A binder for this site on a kinase-like domain-containing protein from Glomeraceae has to cover hydrophobic helical side chains while accommodating the lysines, asparagines and exposed strand backbone around them. All structures and outcomes here were computed, and none came from an assay.

Target sequence: MSWFTKDPLDGNYMLVMSEMDTDLRKYLRQNHNQLTWKERVKIIFLLVTSLYYIHKENAIHGDLHSGNVLYSELNDDWCIGDLGFCGLPGKSSKYLCGNLPYIAPEVIKGKEYTFKSDIYSVAMLMWEISSGQPPYINYEHDNNLAINIVNGMRPKVVFGTPLIYKNIMKQCWDADPLKGLISKHLRIKYHIIIIY

Starting minibinder, 87 residues: DLTVEVEVVLPRLDRGLRATLTVMVLRDDRVIGNASREASPDGVRWRPRLTAPPDARIAAVAIIRRRDGAPASMAVAPTGERVRPAR

Predicted complex (target, then binder):
């Protein structure tokens, strides 16, 4: 993974960009019906690992969605792109922006964006990986959807989703863990899923 | 319940975008009331009046969409104010 690194000469953070072949939304559109659950879990593990390294540097992503999860054939890896919303010093905005289906309810309610808010977006990505479709694709993305999400609306769990995957996903969209703990916890649960 | 006046300001939108402004009344982290309007292309200064219990919170959002139906973006102004009596 090479999306974010510190410049050894002056100590400032540098955004490292590598050549990417496709994004998750396009990949799922093309391949969803052919993916095994092992392959789906691998995508989640790589995505969460990428997010862990962002959080470890005390940064948030702030705009996770399937168009920002990128695949590199060269590295055989999935990583998170478009770090323009990272919480670096001097890059903060008065306004919190994002793609409505992936925005945590607390952010819609006007609370601060946190590491937990990124984890909520991971839950929506887990659902998208399980279903092959972007969340809420059949809804108007308007104020009524935003109100419904604030009031507890969540995607319907896809028939045939493994219990462990479902439980982790529900934990991510309802849980309130500490920043480093949640990313590390997800990697441990993913390892368990691979063994079974 | 109290009458609350909220000021919402949205600047001019880029061409090809439209926005719906929504003010929400929140109690116990649930939406219990709301008001909405479409933003003018030139921007908008909007002062809705809402009915809210004394301990409610107010949140304001702009739901920004492309006119061609592409998925929505959202902008949230940071709010933390509790309900106070209207003047």
């Amino acid at each position: 993974m090479s999306w974010f690194t510190k410049d050894p000469l002056d100590g400032n953070y540098m955004l490292v960009m590598s050549e990417m072949d496709t994004d998750l939304r396009k990949y799922l559109r093309q391949n969803h019906n052919q993916l095994t659950w092992k392959e789906r879990v691998k995508i989640i593990f790589l995505l969460v690992t990428s997010l862990y390294y962002i959080h470890k540097e005390n940064a948030i992503h702030g705009d996770l969605h399937s168009g920002n999860v990128l695949y590199s054939e060269l590295n055989d890896d999935w990583c998170i792109g478009d770090l323009g919303f990272c919480g670096l010093p001097g890059k903060s905005s008065k306004y919190l922006c994002g793609n409505l289906p992936y925005i945590a309810p607390e952010v819609i309610k006007g609370k601060e964006y946190t590491f937990k808010s990124d984890i909520y977006s991971v839950a929506m990505l887990m659902w998208e990986i399980s279903s092959g479709q972007p969340p809420y694709i059949n809804y108007e993305h308007d104020n009524n959807l935003a109100i419904n999400i604030v009031n507890g609306m969540r995607p319907k769990v896809v028939f045939g989703t493994p219990l462990i995957y479902k439980n982790i996903m529900k934990q991510c969209w309802d849980a309130d863990p500490l920043k480093g703990l949640i990313s590390k916890h997800l990697r441990i649960k993913y390892h368990i899923i691979i063994i079974y | 319940d109290l009458t609350v006046e909220v000021e919402v300001v949205l600047p001019r939108l880029d061409r090809g975008l439209r926005a719906t402004l929504t003010v929400m009344v929140l109690r116990d982290d649930r939406v219990i009331g709301n008001a909405s309007r479409e933003a003018s292309p030139d921007g908008v200064r909007w002062r809705p009046r809402l009915t809210a219990p004394p301990d409610a919170r107010i949140a304001a959002v702009a739901i920004i969409r492309r006119r061609d139906g592409a998925p929505a973006s959202m902008a949230v102004a940071p709010t933390g104010e509790r309900v106070r009596p209207a003047r």

Below, residues numbered up to 80 are the binder's and higher numbers are the target's. Each variant was made from, and compared with, the incumbent, the best design at that point.

## Variant 1

Lysine went in place of Leu26, which lay against target Lys109, and glutamate in place of Arg30, which grazed Asn151. With these changes, the modelled complex seemed far more loosely bound. No reliable pose emerged, so repulsion between Lys26 and Lys109 was only a possible cause.

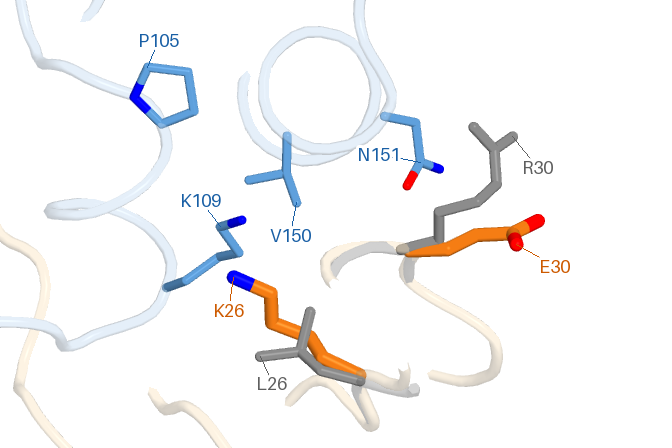
Lysine in place of Leu26 and glutamate in place of Arg30, overlaid on the earlier pose (old gray, new orange), near target Lys109 and Asn151 (blue). These views use one predicted model apiece and draw its polar contacts as dashes; the description keeps to bonds found in a majority of the models.

## Variant 2

Histidine went in place of Asn34, phenylalanine in place of Val61 and proline in place of Ser73. Asn34 had contacted target Ile147, while Val61 only brushed Ile108 and Ser73 Gly98. The computed call was strongly favorable, and all three changes were carried forward. Phe61 reached Ile108, Asn143 and Ala146, His34 kept Ile147, and Pro73 skimmed Asn99. The phenyl ring plausibly filled space that valine left empty, though its contribution was not isolated.

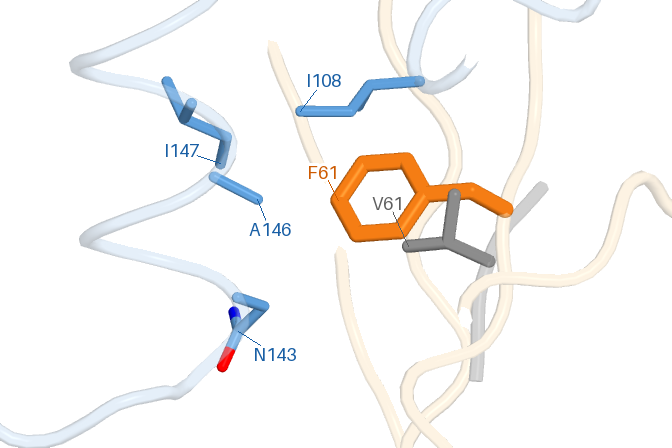
Phenylalanine in place of Val61, with target Ile108, Asn143 and Ala146.

## Variant 3

Histidine went in place of Leu26, beside target Lys109, leucine in place of Phe61, on the Ile108 patch, and glutamine in place of Met74, which touched His141 and paired backbones with Gly98. The variant was predicted to engage the target far less strongly than the incumbent. His26 retained Lys109 and Gln74 added a hydrogen bond to Leu100, but Leu61 scarcely reached the patch, suggesting lost packing.

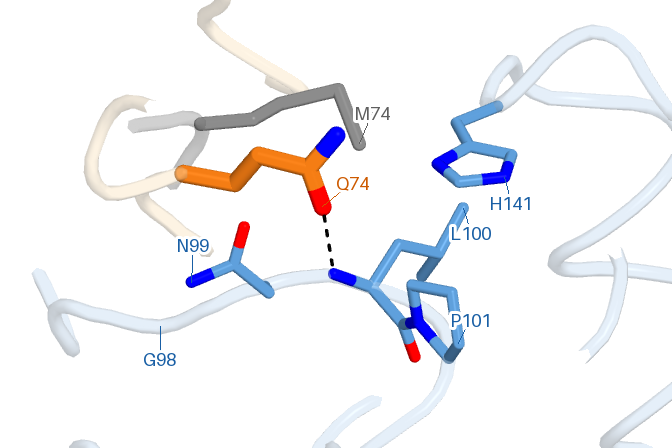
Glutamine in place of Met74, with target Gly98, Leu100 and His141.

## Variant 4

Serine went in place of Thr20, tryptophan in place of Leu26 and isoleucine in place of Phe61. The old residues had grazed target Asn143, contacted Lys109 and covered the Ile108 patch, respectively. The prediction marked this variant as sharply affinity-lowering. Without a dependable pose, contacts could not explain why.

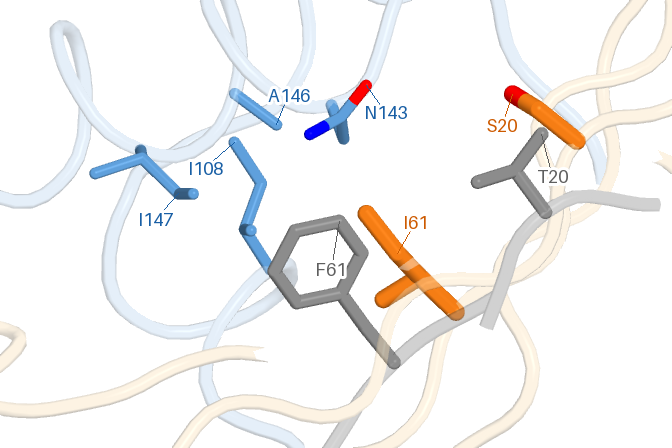
Isoleucine in place of Phe61 and serine in place of Thr20, with target Ile108 and Asn143.

## Variant 5

Asparagine went in place of Asp14, glutamine in place of Leu26 and leucine in place of Ile64. Only Leu26 had a steady target contact, Lys109. With these applied, binding was expected to be reduced. Asn14 gained a hydrogen bond to target Gly87, and Gln26 still met Lys109. A polar amide may have covered lysine's hydrocarbon stem less well than leucine.

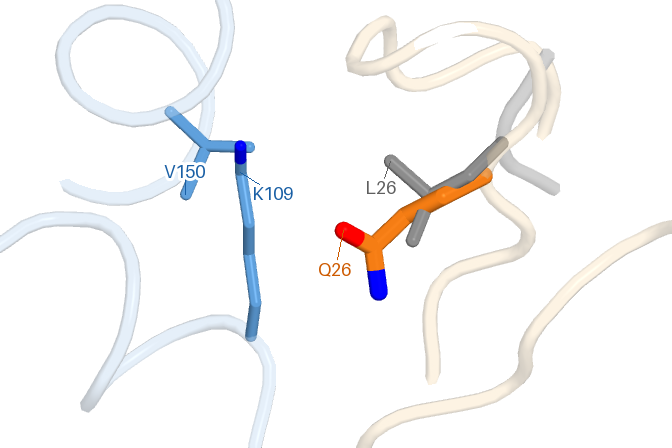
Glutamine in place of Leu26, with target Lys109 and Val150.

## Variant 6

Leucine went in place of Phe61, on the target's Ile108 patch, threonine in place of the noncontacting Ile64, and phenylalanine in place of Met74, beside Gly98 and His141. The computed complex seemed much more loosely bound. Phe74 reached Leu100 and Ile103, but Leu61 kept only Ile108. A ring added elsewhere apparently did not compensate.

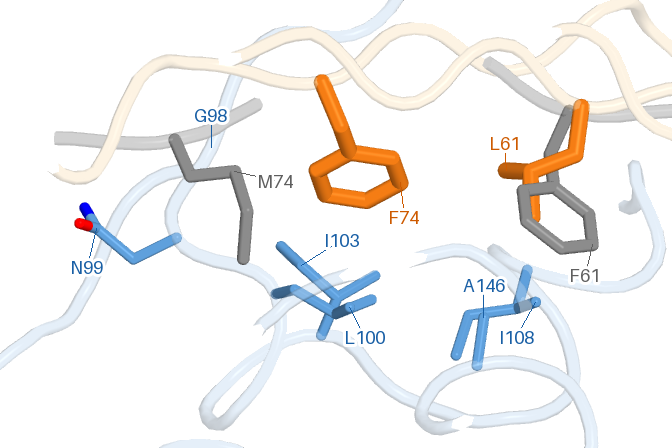
Phenylalanine in place of Met74 and leucine in place of Phe61, with target Leu100, Ile103 and Ile108.

## Variant 7

Alanine went in place of Leu10, off the interface, isoleucine in place of Ala59, against target Lys109, and leucine in place of Phe61, on the Ile108 patch. The predicted effect was strongly unfavorable. Ile59 kept Lys109, while Leu61 hardly met Ile108. Leucine again seemed too small, although it was never tested alone.

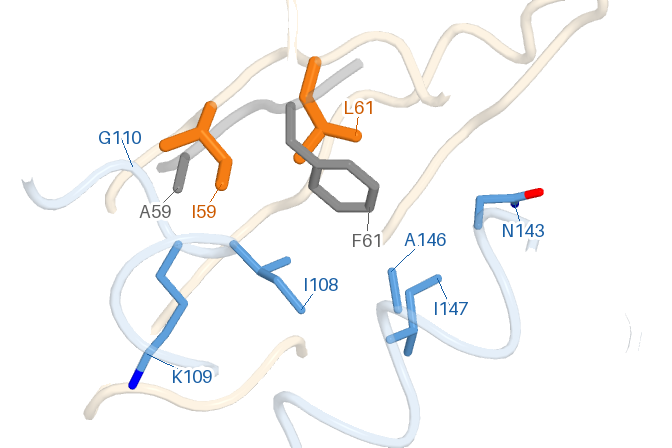
Leucine in place of Phe61 and isoleucine in place of Ala59, with target Ile108 and Lys109.

## Variant 8

Isoleucine went in place of Ala59, against target Lys109, and leucine in place of Ala77, which skimmed Lys94, Tyr95 and Leu96. As modelled, the variant engaged the target less strongly than the incumbent. Ile59 kept Lys109 and Leu77 settled against Tyr95, so the contacts offered no clear explanation.

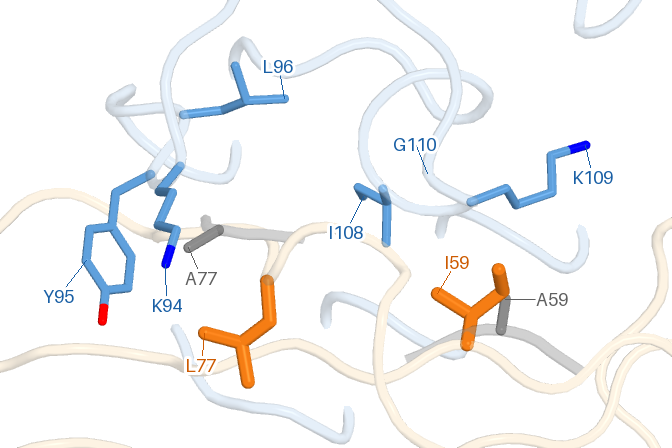
Isoleucine in place of Ala59 and leucine in place of Ala77, with target Lys109 and Tyr95.

## Variant 9

Threonine went in place of Ala72, then without a steady contact, and leucine in place of Ala77, lightly touching the target around Tyr95. The prediction was affinity-enhancing, and this became the incumbent. Thr72 paired backbones with Leu100 and contacted His141, while Leu77 again met Tyr95. Since variant 8 shared Leu77, the difference suggested that Thr72 helped, that the bulky Ile59 had hurt, or both.

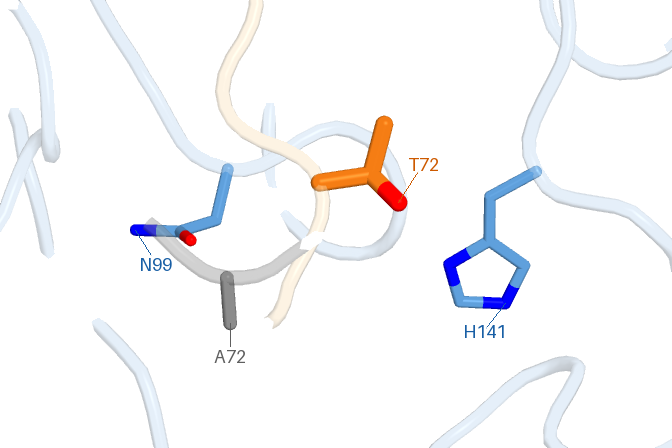
Threonine in place of Ala72, with target Asn99 and His141.

## Variant 10

Glutamine went in place of both Ala75 and Pro78, and proline in place of Gly80. Ala75 had brushed the target around Leu96, Pro78 rested on Tyr95, and Gly80 had no steady partner. Predicted binding was roughly maintained, and the incumbent stayed. In a shifted pose, Gln78 hydrogen-bonded to the backbones of Val107 and Lys111, and pairing with Gly98 passed from Met74 to Gln75 and Val76. Gains and losses may have cancelled.

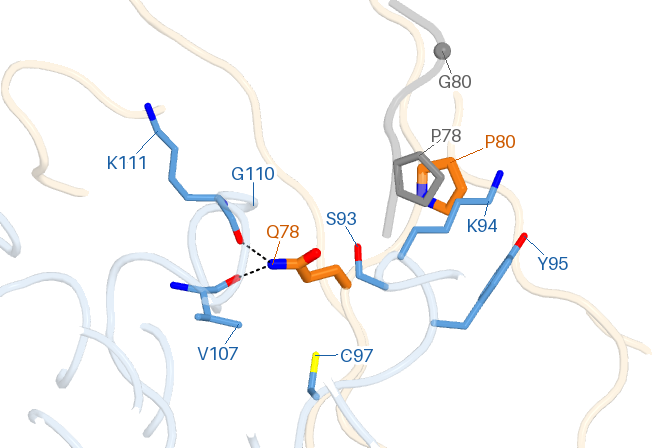
Glutamine in place of Pro78 and proline in place of Gly80, with target Tyr95, Val107 and Lys111.

## Variant 11

Glutamine again went in place of Ala75, near target Leu96, and Pro78, on Tyr95, with Gly80 retained. The modelled complex seemed about as tightly bound as the incumbent, which stayed. The pose shifted again and Gln78 made the same hydrogen bonds, implying that Pro80 had mattered little.

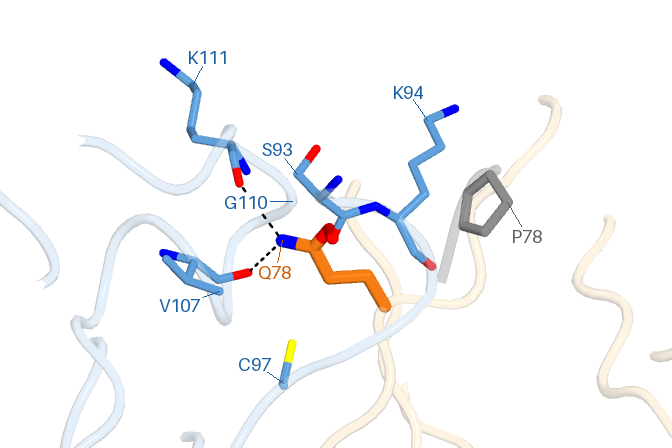
Glutamine in place of Pro78, with target Val107, Gly110 and Lys111.

## Variant 12

Glutamate went in place of the noncontacting Asp14, glutamine in place of Ser36, hydrogen-bonded to target Asn143, and leucine in place of Arg65, which grazed His141. The computed call was strongly unfavorable. Gln36 bonded to Asn144 instead, the pose moved, and Met74 lost its pairing with Gly98. The longer side chain at 36 may have displaced the binder.

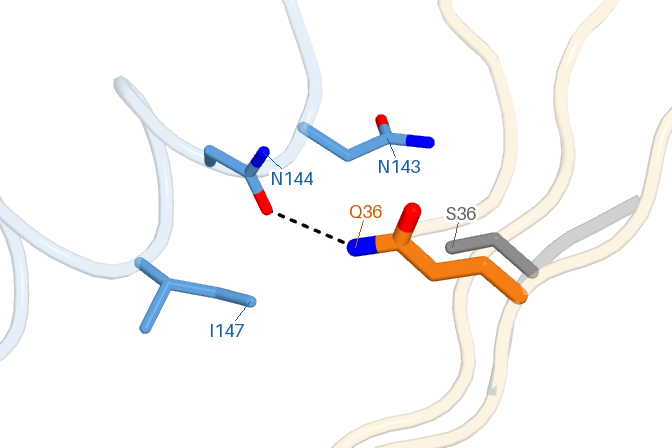
Glutamine in place of Ser36, with target Asn143 and Asn144.

## Variant 13

Glycine went in place of Met74, and glutamine in place of both Ala75 and Pro78, near target Tyr95. Met74 had paired with Gly98 and covered Leu100, Ile103 and Ile108. The variant was predicted to engage the target more strongly than the incumbent, and replaced it. In a shifted pose, Gly74 paired backbones with Leu100 and Val76 with Gly98, while Gln78 bonded to Val107 and Lys111. Only glycine distinguished this from variant 11, so it made the difference in this background, perhaps by letting the strand settle into its new register.

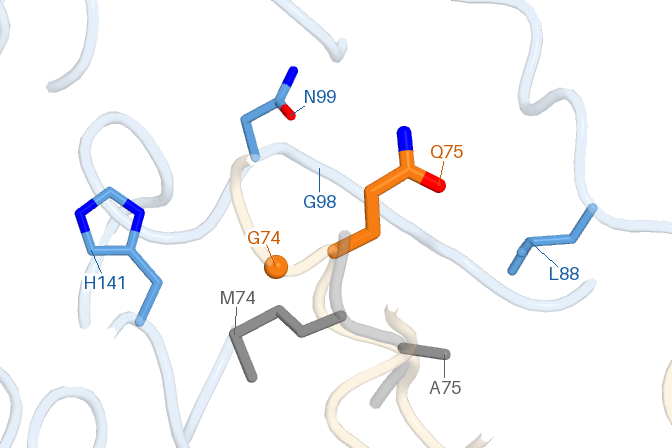
Glycine in place of Met74 and glutamine in place of Ala75, with target Gly98 and Asn99.

## Variant 14

Leucine went in place of Pro11, phenylalanine in place of Ile64 and lysine in place of Gln78. Only Gln78 had held the target, at Val107, Gly110 and Lys111. The variant was computed to be severely affinity-lowering. Lys78 lay against Tyr95 without glutamine's hydrogen bonds, a likely cost, though the other changes could have disturbed the binder's fold.

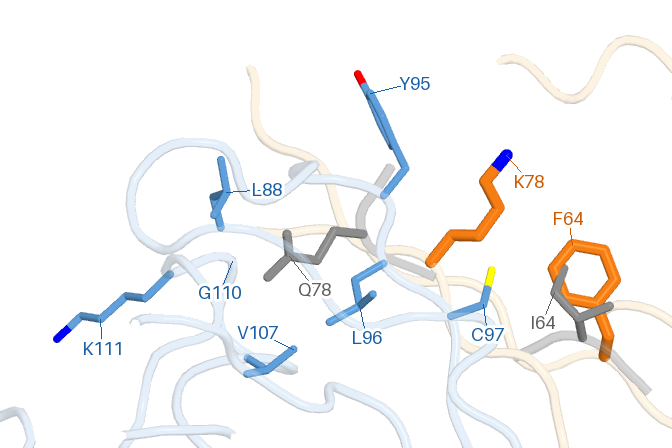
Lysine in place of Gln78 and phenylalanine in place of Ile64, with target Tyr95, Val107 and Lys111.

## Variant 15

Phenylalanine went in place of Leu26, against target Lys109, and tyrosine in place of Phe61, on the Ile108 patch. Binding was expected to be greatly reduced. Phe26 added Val150, while Tyr61 hydrogen-bonded to the Ile108 backbone but left Asn143 and Ala146. Satisfying the hydroxyl may have unseated the ring, although bulk at 26 could also have contributed.

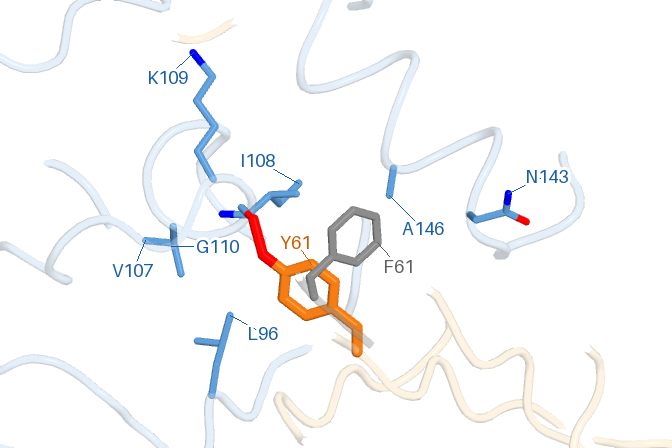
Tyrosine in place of Phe61, with target Ile108, Asn143 and Ala146.

## Variant 16

Tyrosine went in place of Leu26, against target Lys109, leucine in place of Arg65, now salt-bridged to Glu140, and valine in place of Gln78, bonded to Val107 and Lys111. The predicted complex seemed far more loosely bound. No trustworthy pose resulted, but neither Leu65 nor Val78 could have made the old polar bonds, which may have contributed.

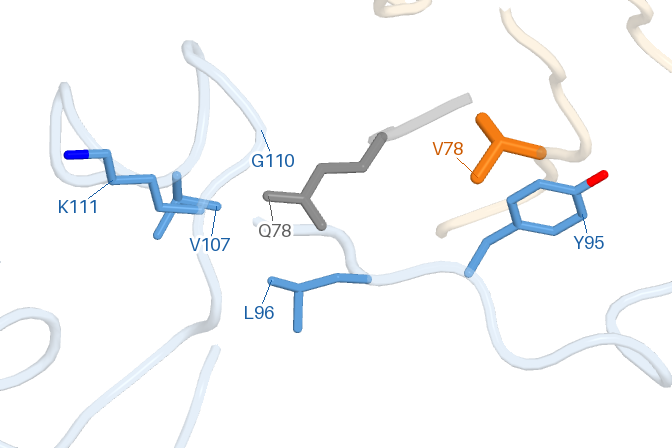
Valine in place of Gln78, overlaid on the earlier pose, with target Val107 and Lys111.

## What the predictions favor

Variant 13 was the best design, predicted to bind far better than the start. It carried His34, Phe61, Thr72, Pro73, Gly74, Gln75, Leu77 and Gln78.

Final sequence: DLTVEVEVVLPRLDRGLRATLTVMVLRDDRVIGHASREASPDGVRWRPRLTAPPDARIAAFAIIRRRDGAPTPGQVLQTGERVRPAR

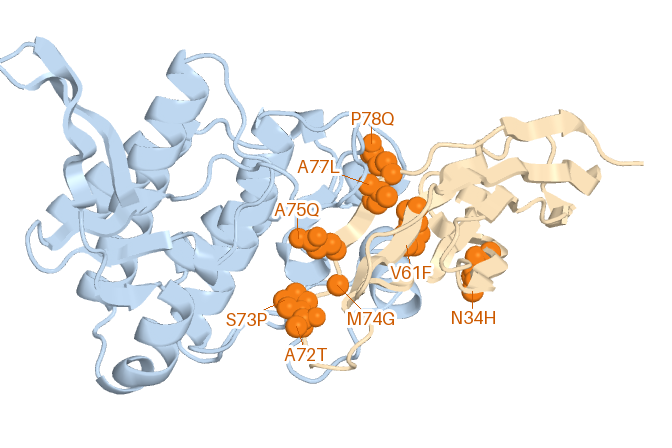
The final complex, with the target pale blue, the binder pale orange and changed side chains as orange spheres.

The predictions favor a hydrophobic center, with binder Phe61 over target Ile108 and Ala146, supported by Met24, Val31 and Ile63. Around target Lys109, they favor leucine at 26 and a small alanine at 59, with Asp29 supplying a salt bridge. Along the target's strand, they favor backbone pairing through Gly74 and Val76, together with an amide at 78 for the Val107 and Lys111 backbones. Leu77 on Tyr95, a short hydrogen-bonding Ser36 at Asn143 and a cationic Arg65 at Glu140 complete the rim.

They disfavor aliphatic residues or tyrosine at 61, polar or aromatic residues at 26, larger side chains at 36 and 59, and lysine or valine at 78. Each of these cautions is an inference from variants carrying several changes.